# Fitting a nanobody to a helical site on a thioredoxin family protein

Small alanines and other nonpolar side chains on a helix offer a binder a surface to pack against. When arginine, lysine and glutamate border that surface, the binder must also cover it without stranding a charge away from water. That is the problem posed by this site on a thioredoxin family protein from Actinomycetes, and the binder is a 120-residue nanobody (VHH).

Target sequence: MQQQTLRDLGVDPGSRVTLLQFSSAFCAPCRATRRVLAGVAAMVDGVEHLEVDAESHLDAVRALDVTGTPTTLIVAGGEVVQRAGGVPTRAQVLAAVAKTLESA

Starting nanobody: EVQLVESGGGLVQAGGSLRLSCAASGFIFSNLVITWYRQAPGKEREWVAAIIADGYALYADSVKGRFTISRDNSKNTVYLQMNSLKPEDTAVYYCNVFDERAREEEPDYWGQGTQVTVSS

In silico complex, binder last:
């Protein structure tokens, strides 16, 4: 179920790590999160950033138990391996990516 | 007052090794995420390696297995051990730091760079 939901959202199975962001309209914290996640994805090889509008993907929001925006899911191997609500720092995202890549 | 000083660059033959240092002052060193970048003439600056405050390391695919980043908190210094050097590694190497608690709009700090030249 999670794997199919992630594929339907456009998670690239070729990426080593996907930073999957759920956002809503008129959301300054979502814009801040976008900048952080896009920056890390541009920096580290094999990392992608995918942003999904929560209001137009309510089935995915329910299936992945997303409870607010912004929410960041770290996806590897077709599975959600970590999640966080709110605006992450660049260091927090790098740490999550580093731990995920070590385990893969 | 904050300061980053890179050192350890030089001329080396292909297959050789160099150890770069980045000494940081005016920071809470244990909070720093420290990154090495490099820039060859006429090319864009590229990311090389990073070490996170908790000690996890990340490497660009082009250097993985050859370069090792490490930190010594007692000396406020980060090292980049570069082994099996190739002519393609020739570049100015820059140390970059930011505090792990820094917000996304806060700027990073950059050193002046140290030249590494690898001859065939």
């Amino acid at each position: 179920m999670q794997q199919q939901t992630l594929r339907d959202l456009g998670v690239d199975p070729g990426s080593r790590v996907t930073l999957l962001q759920f956002s809503s309209a008129f959301c300054a914290p979502c814009r801040a999160t976008r900048r952080v996640l896009a920056g890390v994805a541009a920096m580290v090889d094999g990392v992608e950033h995918l942003e999904v509008d929560a209001e137009s993907h309510l089935d995915a929001v329910r299936a992945l138990d997303v409870t607010g925006t912004p929410t960041t899911l770290i996806v590897a191997g077709g599975e959600v391996v970590q999640r966080a609500g709110g605006v992450p720092t660049r260091a927090q995202v790098l740490a999550a990516v580093a731990k995920t890549l070590e385990s893969a | 007052e904050v300061q980053l000083v890179e050192s350890g660059g030089g001329l080396v033959q292909a297959g050789g090794s160099l150890r770069l240092s980045c000494a940081a002052s005016g920071f809470i060193f244990s909070n720093l995420v420290i990154t090495w970048y490099r820039q060859a003439p006429g090319k864009e600056r590229e990311w090389v390696a990073a070490i996170i405050a908790d000690g996890y390391a990340l490497y660009a695919d082009s250097v993985k297995g050859r370069f090792t980043i490490s930190r010594d908190n007692s000396k406020n210094t980060v090292y980049l051990q570069m082994n099996s050097l190739k002519p393609e590694d020739t570049a100015v190497y820059y140390c970059n730091v930011f505090d792990e608690r820094a917000r996304e709009e806060e700027p990073d700090y950059w050193g002046q760079g140290t030249q590494v030249t690898v001859s065939s």

Every structure and every effect on binding described here comes from computation, not experiment. Residues are numbered sequentially along each chain, without an antibody numbering scheme.

In the starting model, the nanobody's Val33, Ile52, Tyr56, Leu58 and Phe98 lie against the target helix spanning Arg90 to Lys99. Framework Trp47 covers target Met43 and Val44. Binder Asp61, Glu104 and Asp108 form salt bridges with target Arg16, Arg35 and Arg90, respectively. Each variant is compared with the current lead, initially this design.

## 1. T35K

The model suggests that T35K leaves affinity far lower than before. The binder's Thr35, in CDR1, only grazes target Met43, and with lysine no reliable pose emerges. A long, charged side chain is probably hard to accommodate beside this nonpolar surface.

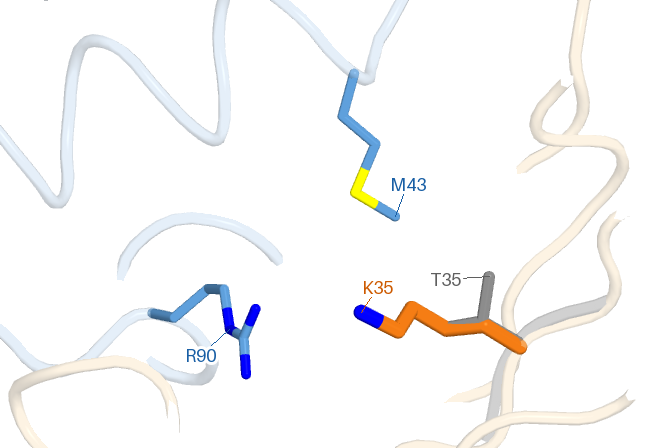
T35K laid onto the earlier pose near target Met43 and Arg90, with the old side chain gray, the new one orange and target residues blue. In every panel, a dashed line is a polar contact in that particular model; a bond that most other predictions lack is treated as absent in the text.

## 2. I52F

The I52F mutant looks like a large step backward in predicted binding. Ile52, in the binder's CDR2, rests on target Leu94 and Ala95, whereas the phenylalanine variant has no convincing placement. Both residues are hydrophobic, so the rigid ring may simply be the wrong shape.

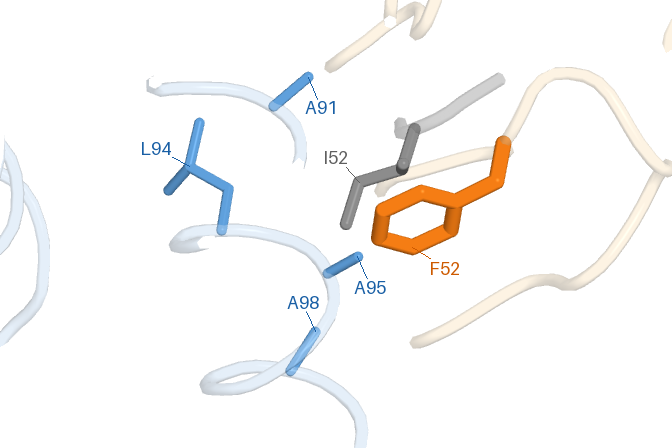
I52F beside target Ala91, Leu94, Ala95 and Ala98.

## 3. E100S

E100S is predicted to bind about as well as the current lead. At this CDR3 position, glutamate and serine alike only brush target Thr89 and Ala91, while binder Tyr56 gains contact with target Glu102. The acid seems dispensable in this pose, and the lead is unchanged.

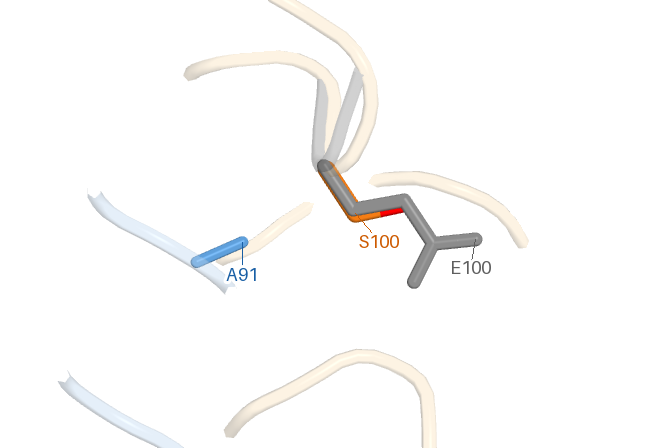
E100S near target Ala91.

## 4. F98R

With F98R applied, binding is expected to be reduced. The binder's CDR3 Phe98 lies against target Arg90 and Ala91, but arginine contacts Thr89 and Ala91 in a shifted pose. Binder Tyr37 gains a hydrogen bond to target Arg90, while binder Asp61 loses its salt bridge to target Arg16 and its hydrogen bond to the Asp45 backbone. A positive charge plausibly suits Arg90 less than a ring does.

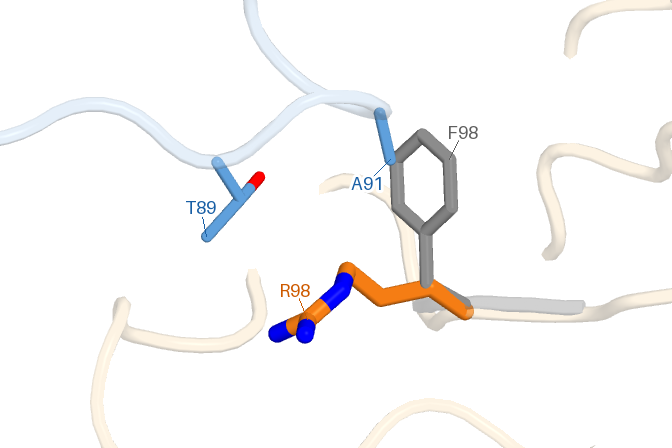
F98R with target Thr89 and Ala91, the old binder laid onto the new pose.

## 5. E104K

Introducing E104K leaves computed affinity about unchanged. The binder's Glu104, in CDR3, touches target Val36 and pairs with Arg35, whereas lysine merely skims Thr89. Binder Ile52 trades target Leu94 for Ala98 and Lys99. Either that rearrangement compensates or the salt bridge contributes little, and the substitution is not kept.

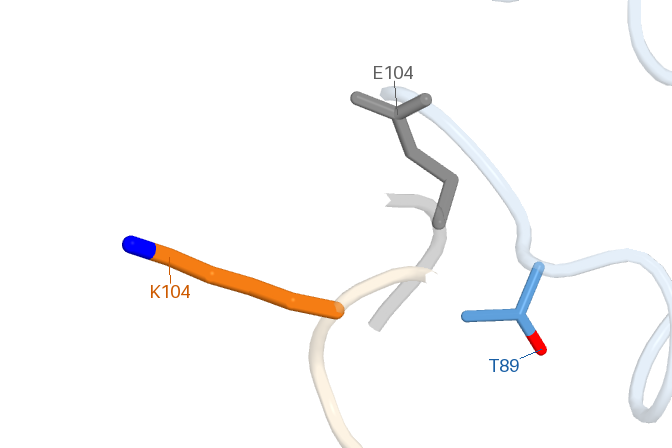
E104K near target Thr89, the old binder laid onto the new pose.

## 6. F98P

The model suggests much weaker binding for F98P. Where phenylalanine covers target Arg90 and Ala91, proline yields no dependable complex. It removes the aromatic surface and a backbone hydrogen-bond donor, so it may disturb both the contact and the base of the binder's CDR3.

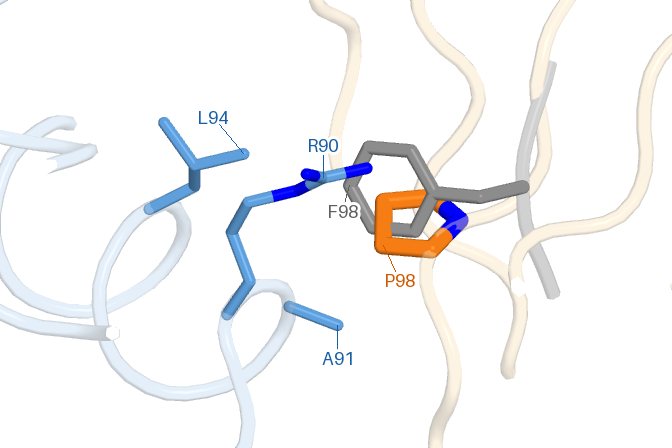
F98P beside target Arg90, Ala91 and Leu94.

## 7. V33L

The V33L mutant looks like a step backward in the model. The binder's CDR1 valine touches target Ala91, and leucine reaches Leu94 as well. However, the pose shifts: binder Ile52 leaves target Leu94, and binder Asp61 loses its bonds to target Arg16 and Asp45. The extra bulk seems to displace the binder more than it improves the fit.

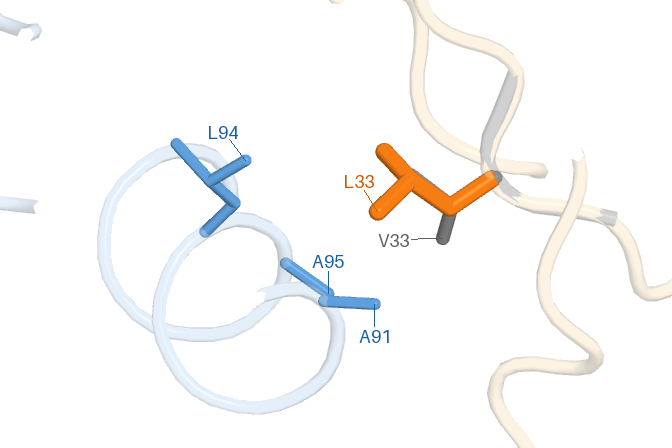
V33L with target Ala91, Leu94 and Ala95, the old binder laid onto the new pose.

## 8. E100L

E100L is predicted to be a far weaker binder than the current lead. Glutamate has only marginal contact with target Thr89 and Ala91, yet the leucine variant finds no credible pose. Since serine is tolerated, this binder position may prefer a polar residue, though the contacts do not show why.

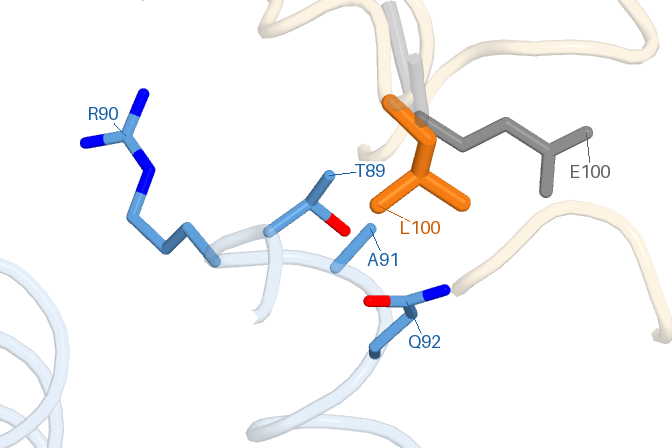
E100L laid onto the earlier pose near target Thr89, Arg90, Ala91 and Gln92.

## 9. I52R

With I52R applied, predicted binding falls sharply. Isoleucine's fit against target Leu94 and Ala95 gives way to an uncertain pose. Arginine would bring bulk and charge to a nonpolar patch near target Lys99. Like phenylalanine, it probably cannot reproduce isoleucine's compact fit.

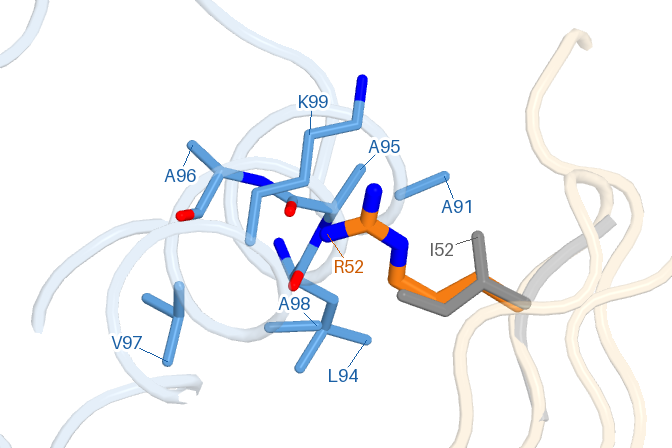
I52R laid onto the earlier pose near target Leu94, Ala95, Ala98 and Lys99.

## 10. D54W

Introducing D54W decreases computed affinity. Neither aspartate nor tryptophan makes a consistent target contact from this CDR2 position, so the contacts leave the loss unexplained. One possibility is that a negative charge is useful near target Lys99.

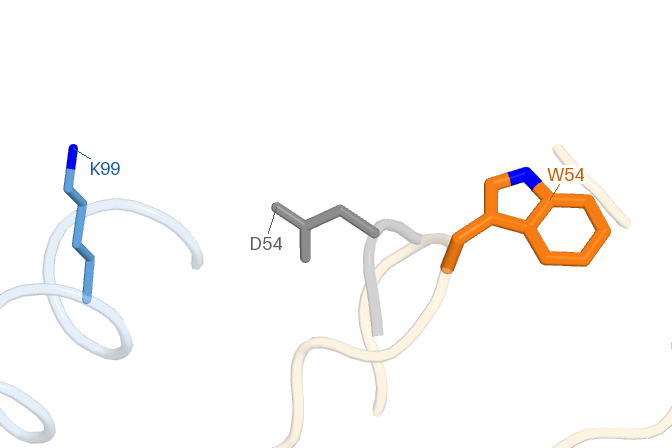
D54W near target Lys99.

## 11. N31R

The model suggests that N31R raises affinity, and this variant becomes the current lead. Neither residue at this CDR1 position holds a contact with the target. Elsewhere, binder Tyr56 gains packing on target Glu102, and binder Lys64 approaches the like-charged target Arg16. The Tyr56 contact also appears in variants with no predicted gain, so the benefit seems indirect and its cause remains unclear.

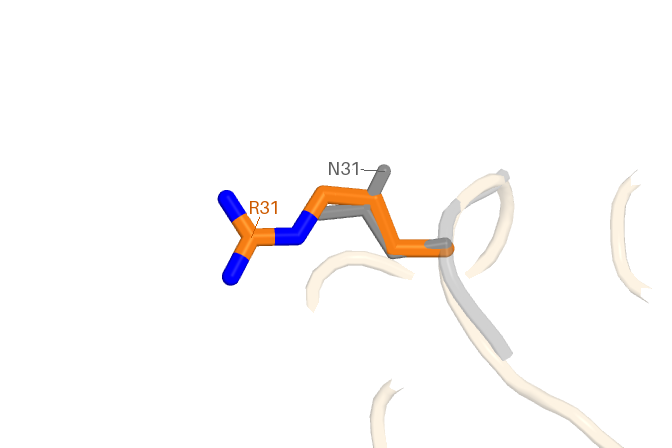
N31R, with no target residue close enough to be drawn.

## 12. T35L

The T35L mutant looks like an improvement in predicted binding, and it joins N31R in the current lead. Threonine scarcely reaches target Met43, while leucine packs against target Leu94. Unlike lysine at this position, it adds nonpolar surface without a charge to bury, which plausibly explains the gain.

The surroundings adjust too. Binder Tyr37 forms a hydrogen bond to target Arg90, and binder Ile52 gains target Ala98 and Lys99. Binder Asp61 gives up its bonds to target Arg16 and Asp45, and binder Phe98 leaves target Ala91, so those interactions appear to be negotiable.

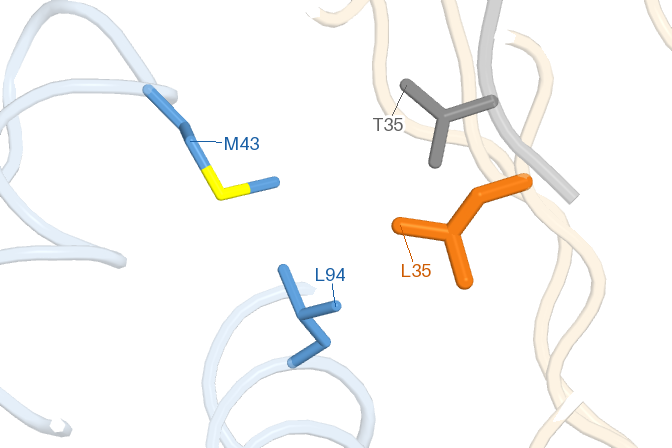
T35L beside target Met43 and Leu94.

## 13. E105P

As a variant of the current lead, E105P is predicted to bind far more weakly. The binder's Glu105 holds target Arg90 through a salt bridge and a hydrogen bond to its backbone, and proline makes no lasting contact. Other CDR3 links also vanish: binder Glu100 to target Lys99, binder Ala102 to target Gln92, and binder Asp108 to target Arg90. Proline probably reshapes the loop as well as removing the acid.

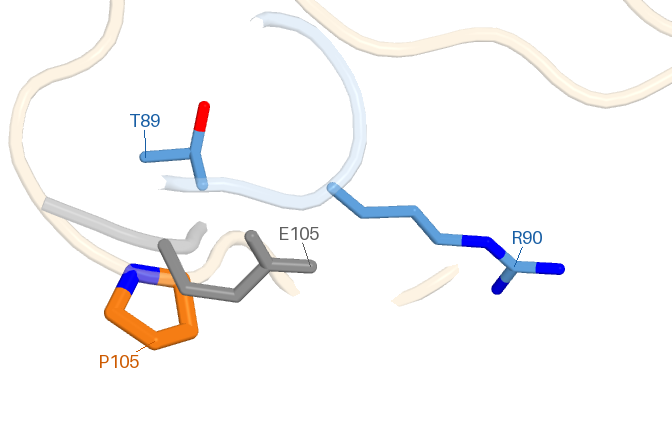
E105P near target Thr89 and Arg90.

## 14. E104S

With E104S applied, binding is expected to drop steeply. In the current lead, binder Glu104 only grazes target Thr89, while serine touches target Val36 in a shifted pose. Binder Asp61 regains target Arg16, but binder Tyr37 loses target Arg90, and binder Ile52 loses target Ala98 and Lys99. Lysine is tolerated here in the starting design, so charge alone is an unlikely explanation. Side-chain length or the changed background may matter.

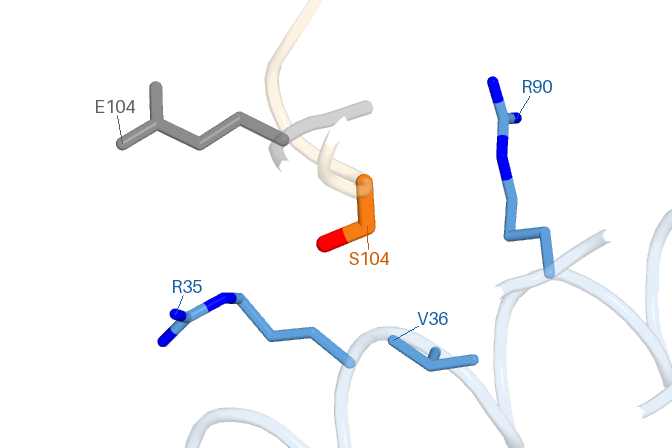
E104S with target Arg35, Val36 and Arg90, the old binder laid onto the new pose.

## 15. L58F

Introducing L58F greatly decreases modelled affinity. The binder's CDR2 Leu58 sits against target Val44, Leu94 and Ala98, and phenylalanine adds Val97 to these. Yet binder Tyr37 loses its hydrogen bond to target Arg90, and binder Ile52 moves from target Ala98 and Lys99 back to Leu94. The ring seems to win local contact at the expense of the wider fit.

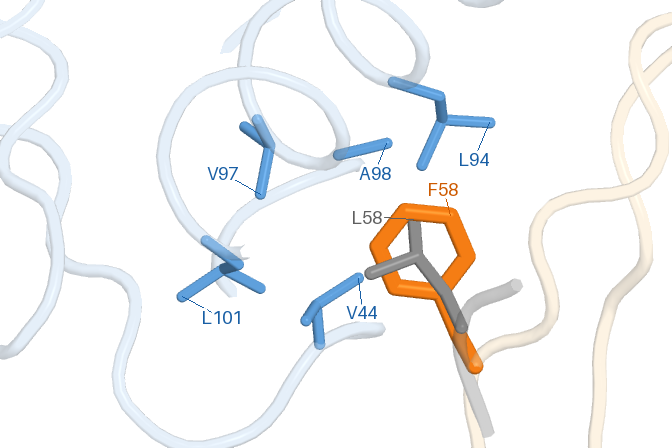
L58F among target Val44, Leu94, Val97, Ala98 and Leu101.

## 16. V33A

The model suggests that V33A leaves affinity far lower than before. Alanine no longer keeps valine's contact with target Ala91. Binder Phe98 picks up that residue, but binder Tyr37 loses target Arg90. With leucine also unfavorable in the starting design, valine appears to be about the right size.

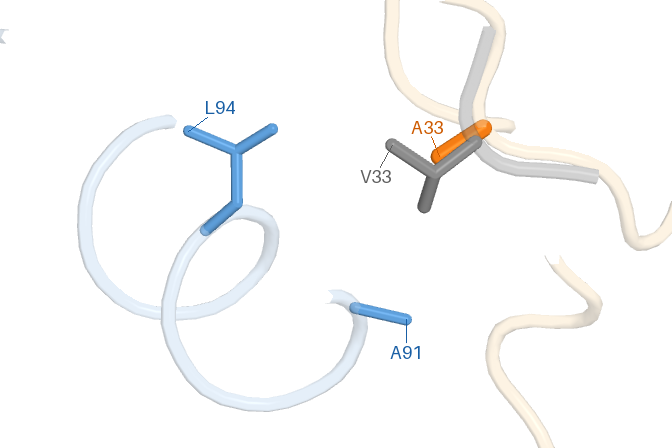
V33A near target Ala91 and Leu94.

## 17. I52E

The I52E mutant looks like a major setback for predicted binding. Isoleucine now packs against target Ala95, Ala98 and Lys99, and glutamate leaves the complex without a trustworthy pose. Pairing with Lys99 might seem attractive, but placing a carboxylate against the alanines probably costs too much. The phenylalanine, arginine and glutamate results together point to a compact, nonpolar side chain.

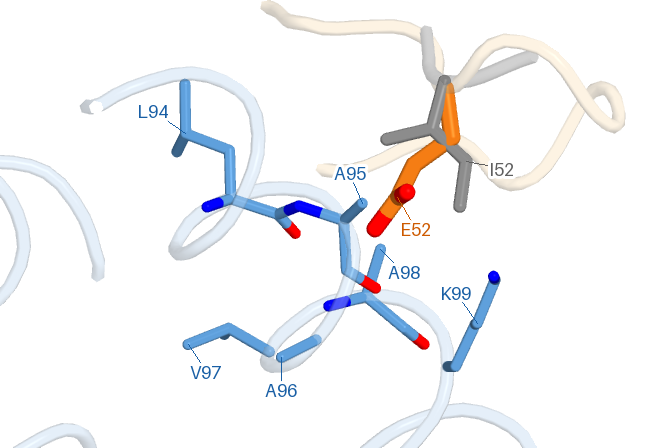
I52E laid onto the earlier pose near target Leu94, Ala95, Ala98 and Lys99.

## 18. L58M

L58M is predicted to be a weaker binder than the current lead. Methionine retains leucine's contacts with target Val44 and Ala98 but misses Leu94. Binder Tyr37 again loses target Arg90, and binder Ile52 loses target Lys99. A flexible, unbranched chain may fill this space less well.

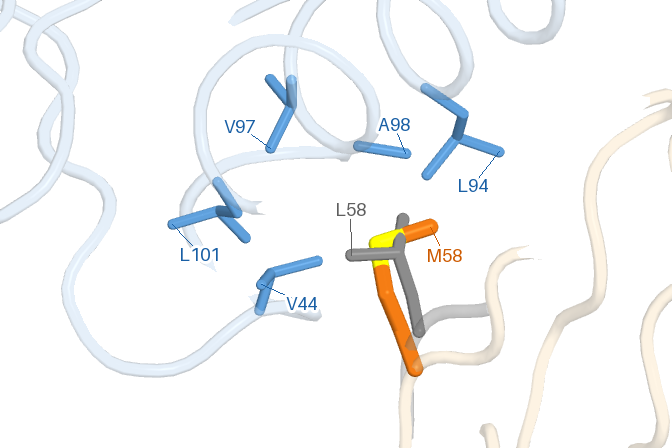
L58M among target Val44, Leu94, Val97, Ala98 and Leu101.

## 19. L58I

With L58I applied, binding is expected to be greatly reduced. Isoleucine touches the same target residues as leucine: Val44, Leu94 and Ala98. Even so, binder Tyr37 loses target Arg90, and binder Ile52 retreats from target Ala98 and Lys99 to Leu94. Every replacement tried for Leu58 disrupts the Tyr37 bond, suggesting that leucine's exact shape helps seat the whole binder.

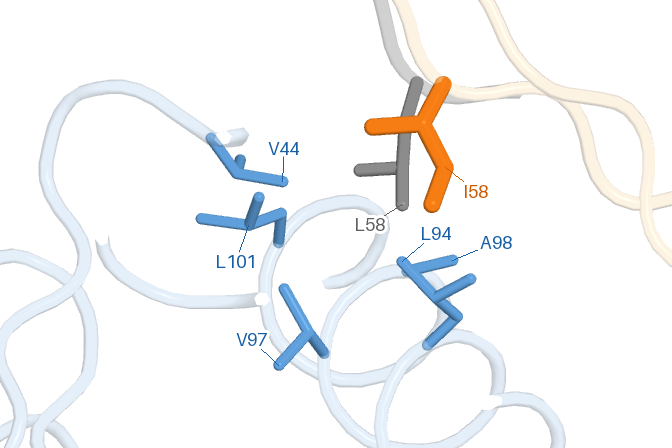
L58I among target Val44, Leu94, Val97, Ala98 and Leu101.

## The resulting design

The best design overall is N31R+T35L. It is predicted to bind better than the starting nanobody, with moderate confidence in the modelled interface.

Final sequence: EVQLVESGGGLVQAGGSLRLSCAASGFIFSRLVILWYRQAPGKEREWVAAIIADGYALYADSVKGRFTISRDNSKNTVYLQMNSLKPEDTAVYYCNVFDERAREEEPDYWGQGTQVTVSS

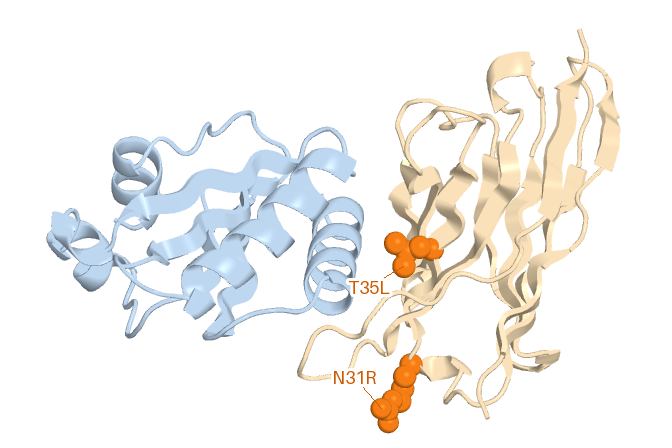
The whole final complex, with the target pale blue, the binder pale orange and the side chains that differ from the start as orange spheres.

## What this target wants from a binder

The predictions favor a closely fitted nonpolar center. On the binder, that means Val33 against target Ala91, Leu35 against Leu94, Ile52 along Ala95, Ala98 and Lys99, and Leu58 across Val44, Leu94 and Ala98. Aromatic residues complete the surface: binder Phe98 lies on target Arg90, while binder Trp47 and Tyr56, both untested, cover target Met43 and Val44, and Lys99 and Glu102, respectively.

Around this center, the models favor polar partners for the target's positive charges. Target Arg90 pairs with binder Glu105 and Asp108 and hydrogen-bonds with binder Tyr37, though that bond also occurs in the less favorable F98R variant. Target Lys99 pairs with binder Asp54 and Glu100. Arginine at binder position 31 is favored for reasons the contacts do not reveal, and the salt bridges to target Arg16 and Arg35 appear optional.

The predictions argue against charges at binder positions 35, 52 and 98, prolines at 98 and 105, and large hydrophobic residues at 54 and 100. They also disfavor shortening Glu104 to serine in the final design, or changing the size or branching at 33, 52 and 58. On this surface, an added contact appears worthwhile only when the rest of the binder stays well seated.